Q: The target is a methyltransferase FkbM domain-containing protein from Verrucomicrobiota.

Target sequence: MRMTCVRGHHIWPAPLTQNSVVVDAGAHRGEFSAEIIRRFGCQCHLIEANPELAKNLTVAGAASITAAALGACDGRGTLHVSENLEAAGLFNASAATTGVEVETISLATLMERLGITEIDILKLDIEGAEFELFVSTPDDVLRRIGQITVEFHDFKLYFRGRGLFENARERLIALGFICCNMAFRTHGDVLFLNPGRTGLRLWQSFYARWFARCDAKLRKSLRGQR

Starting nanobody: QVQLVESGGGSVQAGGSLRLSCAASGSLLFYNYAGWFRQAPGKEREGVAALRIDDGTTYYADSVKGRFTVSLDNAKNTVYLQMNSLKPEDTALYYCAAIFDGRYNPRTSYSLVYWGQGTQVTVSA

Backbone model:
Amino acid sequence: MRMTCVRGHHIWPAPLTQNSVVVDAGAHRGEFSAEIIRRFGCQCHLIEANPELAKNLTVAGAASITAAALGACDGRGTLHVSENLEAAGLFNASAATTGVEVETISLATLMERLGITEIDILKLDIEGAEFELFVSTPDDVLRRIGQITVEFHDFKLYFRGRGLFENARERLIALGFICCNMAFRTHGDVLFLNPGRTGLRLWQSFYARWFARCDAKLRKSLRGQR
Amino acid sequence: QVQLVESGGGSVQAGGSLRLSCAASGSLLFYNYAGWFRQAPGKEREGVAALRIDDGTTYYADSVKGRFTVSLDNAKNTVYLQMNSLKPEDTALYYCAAIFDGRYNPRTSYSLVYWGQGTQVTVSA
């Protein structure tokens, strides 16, 4: 069983085909989707909350591009793209905190809008909204996902030590996912595999749960990588 | 996204007090900050008071320090603004806000602010 790394996100590529559906949330400049398309030919749907990034996003072969913030509920929010927007900065009447109205969208509504019923890979790099997303998304929607590759932002001061990663992991394990923490000291590279959607055998599930990270690290060391 | 509903606004004479409440439909523990902004007619929206959810650190605009107090009741999922010694210049539409602060990631950082509908505060001379 061999994992591959795409733009800092580990995935299991074996079940992927040209008909596989990928949702790239927090697409940024589209680099994850561009590599997935190039290597596997998947149908990639890119989701980017920043309107400037989304407007300028050009990825050859992308199935769709949606300018929205993926999160818990449908609605609207104000996005601030500023170098120094801490709470103290928000109380300065500075025009530098100019905000842009953005759509917020739940995973269920996104899937309906895109006309998809299953997701083979859900990539999440959405700046801390991952935790509420995992709590708010219905069980039956989560069960339609084959793999979830996520950069959790629990390394930030607010999220550290609050058990948010453990709560998300426990919910997904209860739904039948296998958790592969591919990062050594952080949750910046976590893979959840749905055995019922990916065709994992029992020995592959055991390997994924207990050995995949160590094997990937050993292979890097033997190649002199790092 | 939390849904935010403010209450407790109204009219009061200068020197009086009001307590604003903001009920959240979901857990505020998923957010970095919760707080209050205000917008007077013809002015831009400005920050009034905020609370950092992880440790309870409070922040206040200079114009309200010593007069206003922000607090959070986790059991009720509600943010409060106690406003004392009110002045006519405090007259504004007051908004509750919940904030994701993504600014610590230099590549793709942004903050996303969710607003309530607002509650009017009017302070007469």
């Amino acid at each position: 069983m061999r994992m591959t790394c795409v733009r800092g996100h580990h995935i299991w590529p074996a079940p992927l085909t040209q008909n596989s559906v990928v949702v790239d949330a927090g697409a940024h400049r589209g680099e994850f989707s561009a590599e997935i398309i190039r290597r596997f030919g998947c149908q990639c749907h890119l989701i980017e909350a920043n309107p400037e990034l989304a407007k300028n996003l050009t990825v050859a072969g992308a199935a769709s591009i949606t300018a929205a913030a993926l999160g818990a509920c449908d609605g609207r929010g104000t996005l601030h793209v500023s170098e120094n927007l801490e709470a103290a900065g928000l109380f300065n009447a500075s025009a530098a905190t100019t905000g842009v109205e953005v759509e917020t969208i739940s995973l269920a509504t996104l899937m309906e809008r895109l006309g998809i019923t299953e997701i083979d890979i859900l990539k999440l790099d959405i700046e801390g909204a991952e935790f509420e997303l995992f709590v708010s998304t219905p069980d039956d929607v989560l069960r339609r996902i084959g793999q979830i590759t996520v950069e959790f932002h629990d390394f930030k001061l607010y999220f550290r030590g609050r058990g948010l990663f453990e709560n998300a992991r426990e919910r997904l394990i209860a739904l039948g996912f296998i958790c592969c923490n591919m990062a050594f000291r952080t949750h910046g590279d976590v893979l959840f595999l749905n055995p019922g959607r990916t065709g994992l055998r029992l020995w592959q599930s055991f390997y994924a749960r207990w050995f995949a990270r160590c094997d990937a690290k050993l292979r890097k060391s033997l190649r002199g990588q790092r | 996204q939390v849904q935010l509903v403010e209450s407790g606004g109204g009219s009061v004479q200068a020197g009086g007090s009001l307590r604003l409440s903001c009920a959240a439909s979901g857990s505020l523990l998923f957010y970095n900050y919760a707080g209050w902004f205000r917008q007077a007619p013809g002015k831009e929206r400005e920050g009034v008071a905020a609370l950092r959810i992880d440790d309870g650190t409070t922040y206040y605009a200079d114009s309200v320090k010593g007069r206003f107090t922000v607090s959070l009741d986790n059991a009720k999922n509600t943010v409060y603004l106690q406003m004392n010694s009110l002045k006519p210049e405090d007259t504004a539409l007051y908004y509750c806000a919940a904030i994701f602060d993504g600014r610590y990631n230099p590549r793709t950082s942004y903050s996303l602010v969710y607003w309530g509908q607002g509650t009017q505060v009017t302070v007469s001379a």

A: All structures and binding outcomes here are computed rather than measured.

Q: Numbering sequentially, binder S111 in CDR3 makes a backbone hydrogen bond with target H80. Is S111→A predicted to make the association less stable?

A: No, stability is about the same. Alanine keeps that bond, which needs no hydroxyl, and adds contact with target L90. The starting design stays.

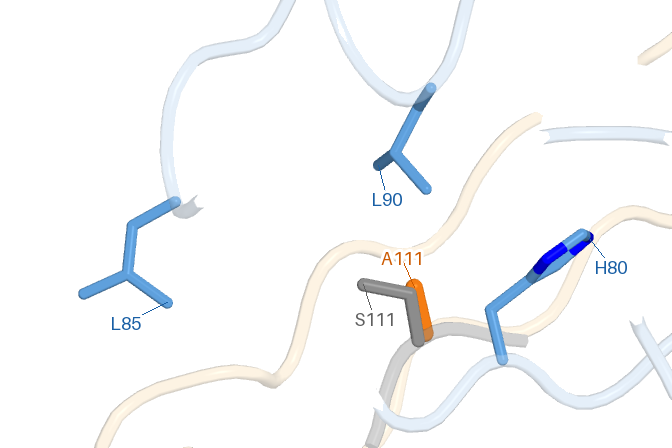
S111→A near target H80 and L90, with the old side chain gray, the new one orange and target residues blue. Here and below, any dashes link polar atoms that lie close in one sampled model; the text follows the consensus of the predictions, so the two can differ.

Q: In CDR3, G102 grazes target E127 and K156, while Y110 lies against target L79, V81 and E127. In which direction does G102→A + Y110→W push predicted binding?

A: Nowhere; it stays put. Tryptophan covers the same residues and alanine reaches target E127, while binder I99 loses target L90. One aromatic ring seems to substitute for another without benefit.

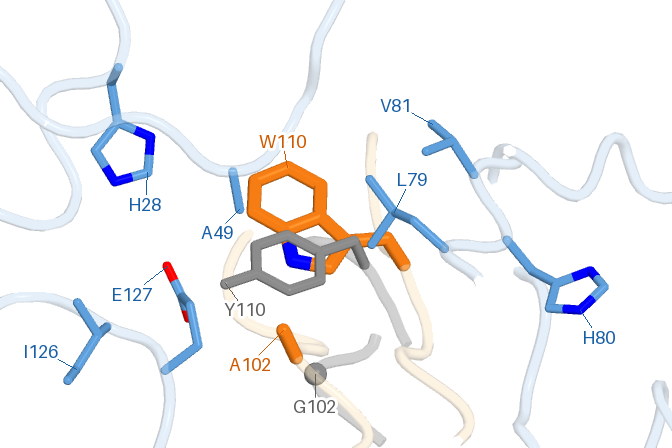
G102→A + Y110→W near target L79, V81 and E127.

Q: Binder L112 rests on target G77, T78 and L79, beside Y110's patch. Say we engineer Y110→G + L112→I. Predicted gain, loss, or no real change?

A: Loss. The binder can no longer be placed reliably. Removing the ring probably uncovers a hydrophobic patch, though isoleucine's branching could also matter.

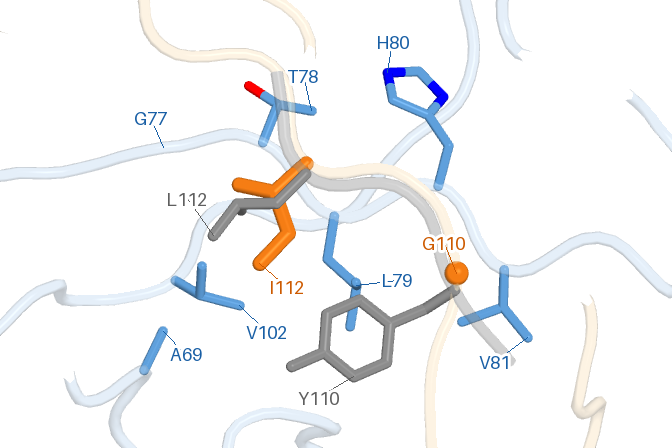
Y110→G + L112→I near target T78, L79 and V81.

Q: In CDR1, F30 sits against target F131, E132, V135 and L164, and Y33 touches target A87. Does F30→R + Y33→I make the modelled association less stable?

A: Yes, much less, and the binding position becomes uncertain. A charged arginine plausibly suits that mostly hydrophobic patch poorly, but either mutation could be responsible.

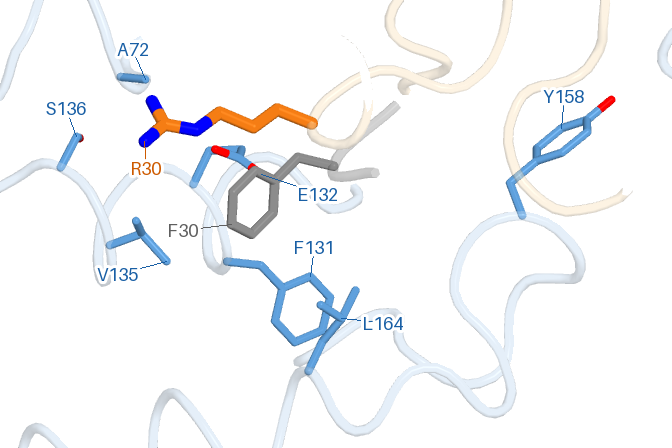
F30→R near target F131, V135 and L164.

Q: Binder Y31, also in CDR1, touches and hydrogen-bonds to target E132. Which way does Y31→F push predicted binding?

A: Downward, with no dependable pose. Only a hydroxyl is removed, suggesting that its bond to the carboxylate helps anchor the loop.

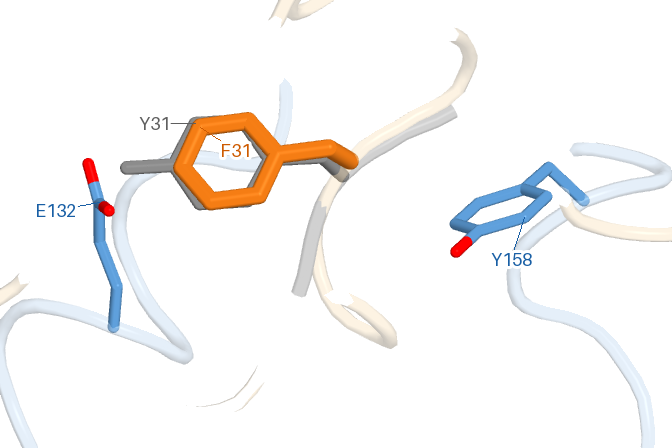
Y31→F near target E132 and Y158.

Q: F30 covers the patch around target F131, and V113 in CDR3 touches target H80 and pairs backbones with target T78. With F30→L + V113→T, is a gain, a loss or no real change expected?

A: A loss, and the geometry is unresolved. Leucine may fill the patch less well, or threonine may be too polar; this candidate cannot separate them.

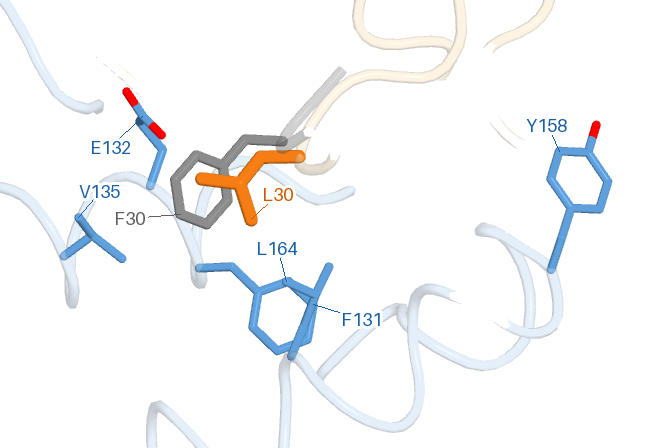
F30→L near target F131, V135 and L164.

Q: F100 in CDR3 lies on target G128 and A129. Is F100→L predicted to destabilize the association?

A: No, it becomes more stable, and this is now the best design so far. Leucine keeps both contacts, and binder R103 gains a hydrogen bond from its backbone to target E127. A smaller side chain may let the loop settle closer.

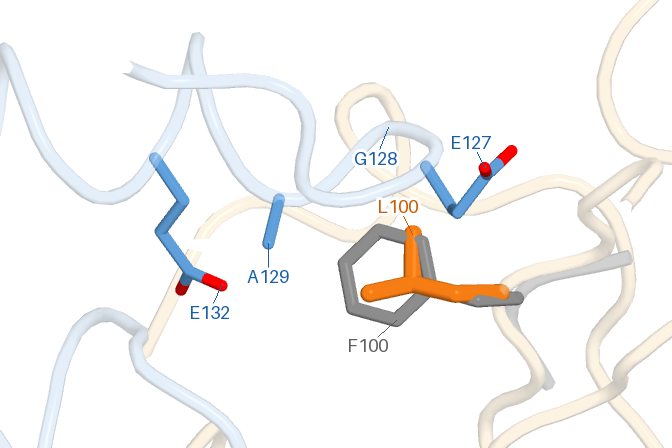
F100→L near target G128 and A129.

Q: D54 in CDR2 now only brushes target L157, Y158 and F159. Where does D54→Y send predicted binding?

A: It stays put. Tyrosine meets target Y158, but this peripheral contact apparently adds little, and D54 is kept.

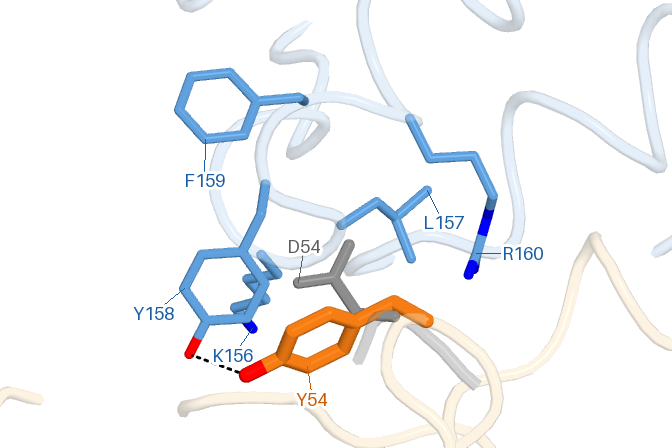
D54→Y near target L157, Y158 and F159.

Q: Binder V113 pairs its backbone with target T78. Say we introduce V113→N. Computed gain, loss, or no real change?

A: Loss. The pairing survives and binder Q1 and D54 even gain polar contacts, so the contacts don't explain it. Valine's preference for an extended backbone may matter.

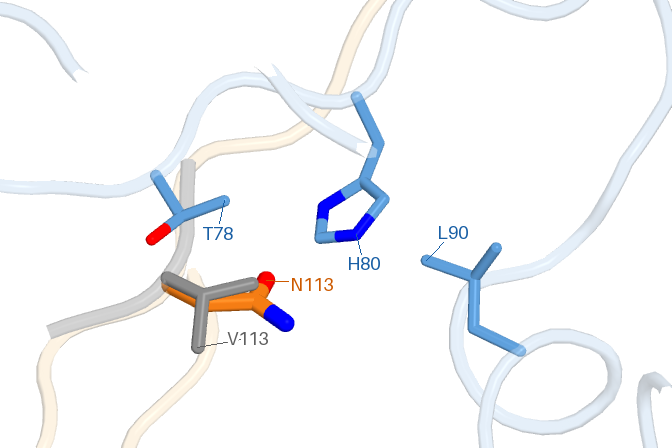
V113→N near target T78 and H80.

Q: Binder Y33 touches target A87, and Y110 covers target L79 and V81. Does Y33→I + Y110→Q make the predicted association less stable?

A: Yes. Isoleucine still reaches target A87, but glutamine keeps only V81, and binder R103 loses its bond to target E127. Polar glutamine may cover this patch poorly, though Y33→I could contribute.

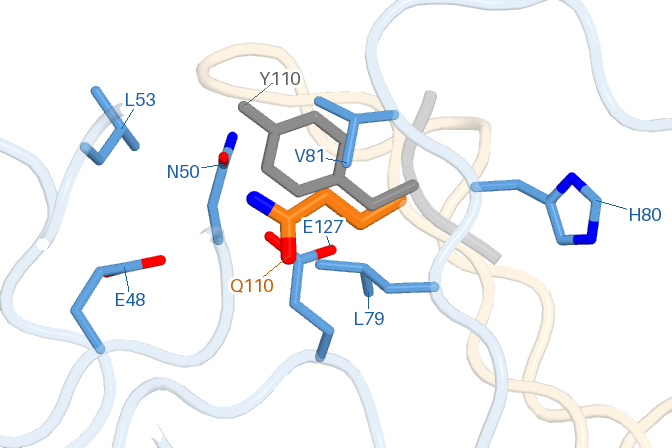
Y110→Q near target L79 and V81.

Q: Y104 in CDR3 currently leans on target H28 and L53. In which direction does Y104→W move modelled binding?

A: Downward. Tryptophan finds no consistent partner, and the bond from binder R103 to target E127 disappears. The wider ring may be hard to accommodate.

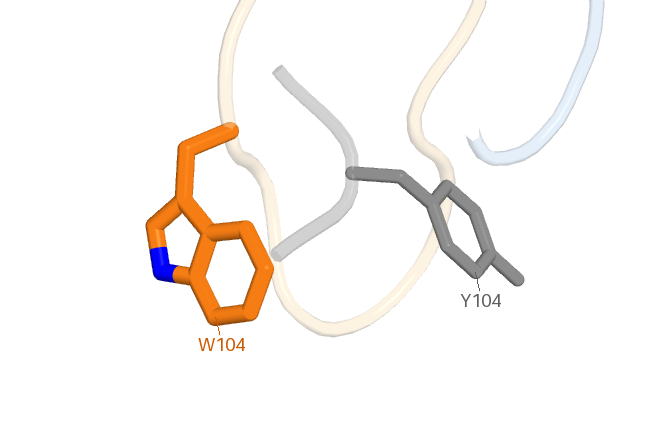
Y104→W with the old binder overlaid on the new pose and no target residue near enough to draw.

Q: Binder Y110 lies over target L79 and V81. Is Y110→L a predicted gain, a loss, or no real change?

A: No real change, so tyrosine stays. Leucine holds on to target L79, suggesting that hydrophobic bulk can suffice without a ring.

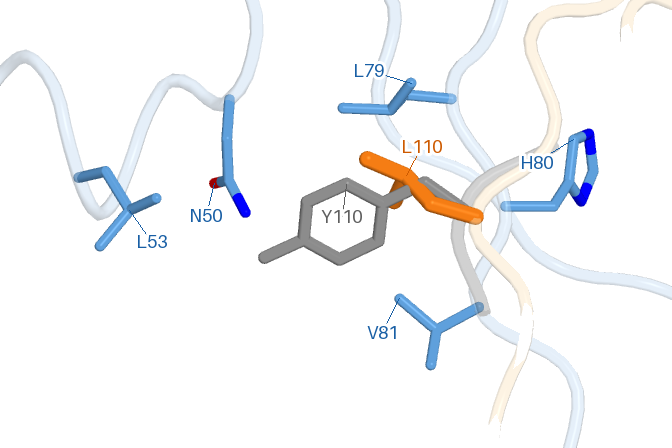
Y110→L near target L79 and V81.

Q: In CDR3, S109 hydrogen-bonds to the backbones of target S82 and N84, and S111 to that of target H80. Is S109→G + S111→A expected to make the association less stable?

A: No, more stable, and this becomes the best design so far. Glycine gives up its bonds and alanine keeps its own. Binder G102 now pairs backbones with target E127, replacing binder R103's bond, and binder Y31 bonds to target R162. S111→A alone was neutral earlier, so glycine's flexibility, perhaps together with alanine, may let the loop reseat.

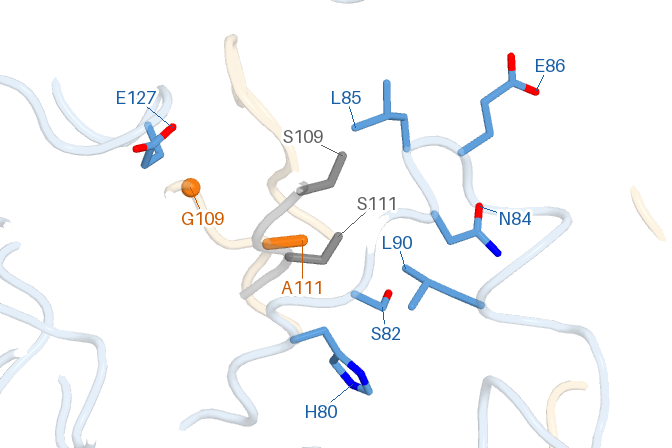
S109→G + S111→A near target H80, S82 and N84.

Q: Binder Y33 now touches target A87 and hydrogen-bonds to target Y158, while G102's backbone bonds to target E127 and H153. Which way does Y33→A + G102→I push predicted binding?

A: Sharply downward. The pose shifts, both new residues make only glancing contact, and CDR1 loses its bonds to target R162. Isoleucine may crowd the close backbone approach while alanine leaves a gap.

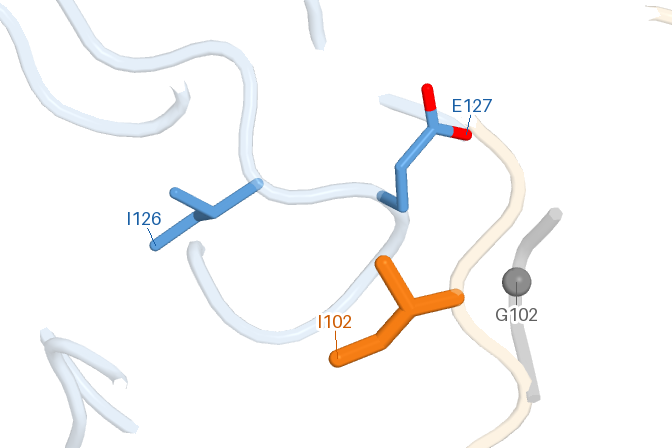
G102→I near target I126 and E127, with the old binder overlaid on the new pose.

Q: Binder Y31 bonds to target E132 and R162, and Y110 contacts target A49, L79 and E127. Say we make Y31→L + Y110→F. Predicted gain, loss, or no real change?

A: A large loss. Leucine hardly reaches either partner, phenylalanine keeps target L79 and E127, and binder G102 loses its backbone pairing. Given Y31→F, the missing bond to target E132 is the likelier cause, though it isn't isolated here.

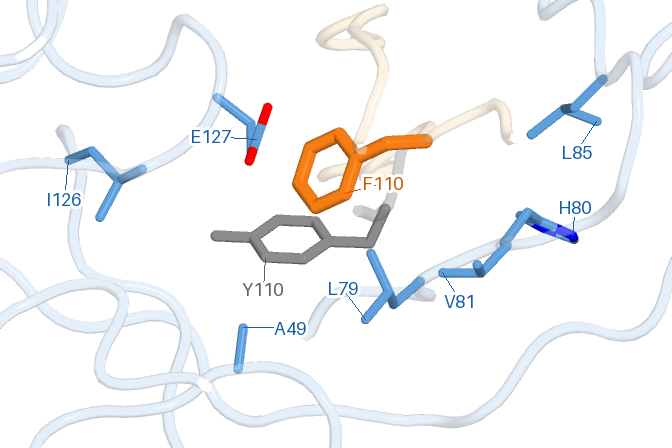
Y110→F near target A49, L79 and E127.

Q: R52 in CDR2 rests on target Y158, and Y104 now on target F155. Does R52→S + Y104→F make the computed association less stable?

A: No, it is about the same, and neither is kept. Serine has no lasting contact and phenylalanine only skims target H153, so the original contacts seem dispensable.

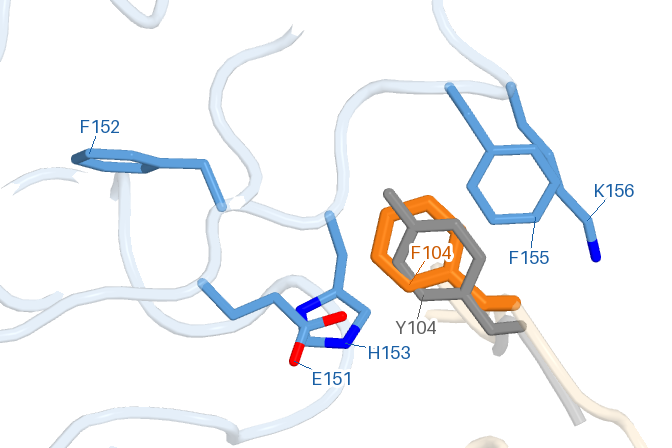
Y104→F near target H153 and F155.

Q: In CDR3, Y104 touches target F155 and Y114 touches target T104. In which direction does Y104→R + Y114→W push predicted binding?

A: Upward, giving a new best design so far. Arginine keeps target F155 and forms a salt bridge with target E151. Tryptophan contacts target G77 and T104 and hydrogen-bonds to the backbone of target R76. Charge pairing and broader coverage plausibly outweigh CDR1's lost bonds to target R162, but neither mutation can be credited alone.

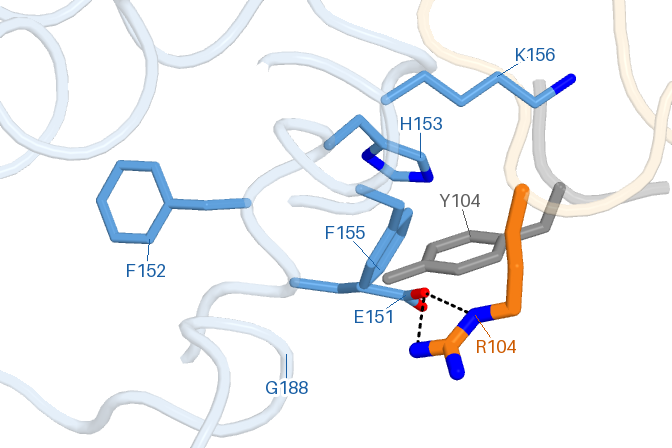
Y104→R near target E151 and F155.

Q: Which design is best overall?

A: The one carrying F100→L + Y104→R + S109→G + S111→A + Y114→W. It is predicted to bind far better than the start, with a confidently modelled interface.

Final sequence: QVQLVESGGGSVQAGGSLRLSCAASGSLLFYNYAGWFRQAPGKEREGVAALRIDDGTTYYADSVKGRFTVSLDNAKNTVYLQMNSLKPEDTALYYCAAILDGRRNPRTGYALVWWGQGTQVTVSA

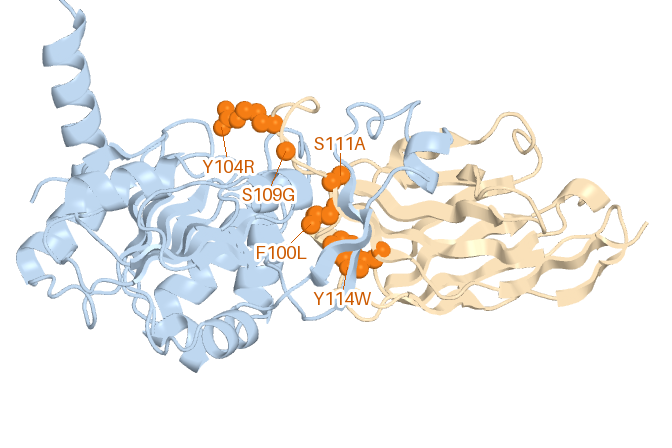
The final complex, with the target pale blue, the binder pale orange and changed side chains as orange spheres.

Q: What does this target want from a binder?

A: In CDR1, the predictions favor keeping F30 on the hydrophobic patch of target F131, V135 and L164, and Y31 hydrogen-bonded to target E132. In CDR3, they favor backbone pairing from binder positions 111 and 113 to target H80 and T78, with valine at 113 and a sizeable hydrophobic residue at 110 over target L79. Leucine suits binder position 100, and glycine at 102 leaves room to approach target E127. Two pairs are favored jointly: G109 with A111, and R104, facing target E151, with W114.

They disfavor removing binder Y31's hydroxyl, tryptophan at 104 and asparagine at 113. On evidence from paired mutations only, also avoid replacing F30 or Y33, isoleucine at 102, and glycine or glutamine at 110.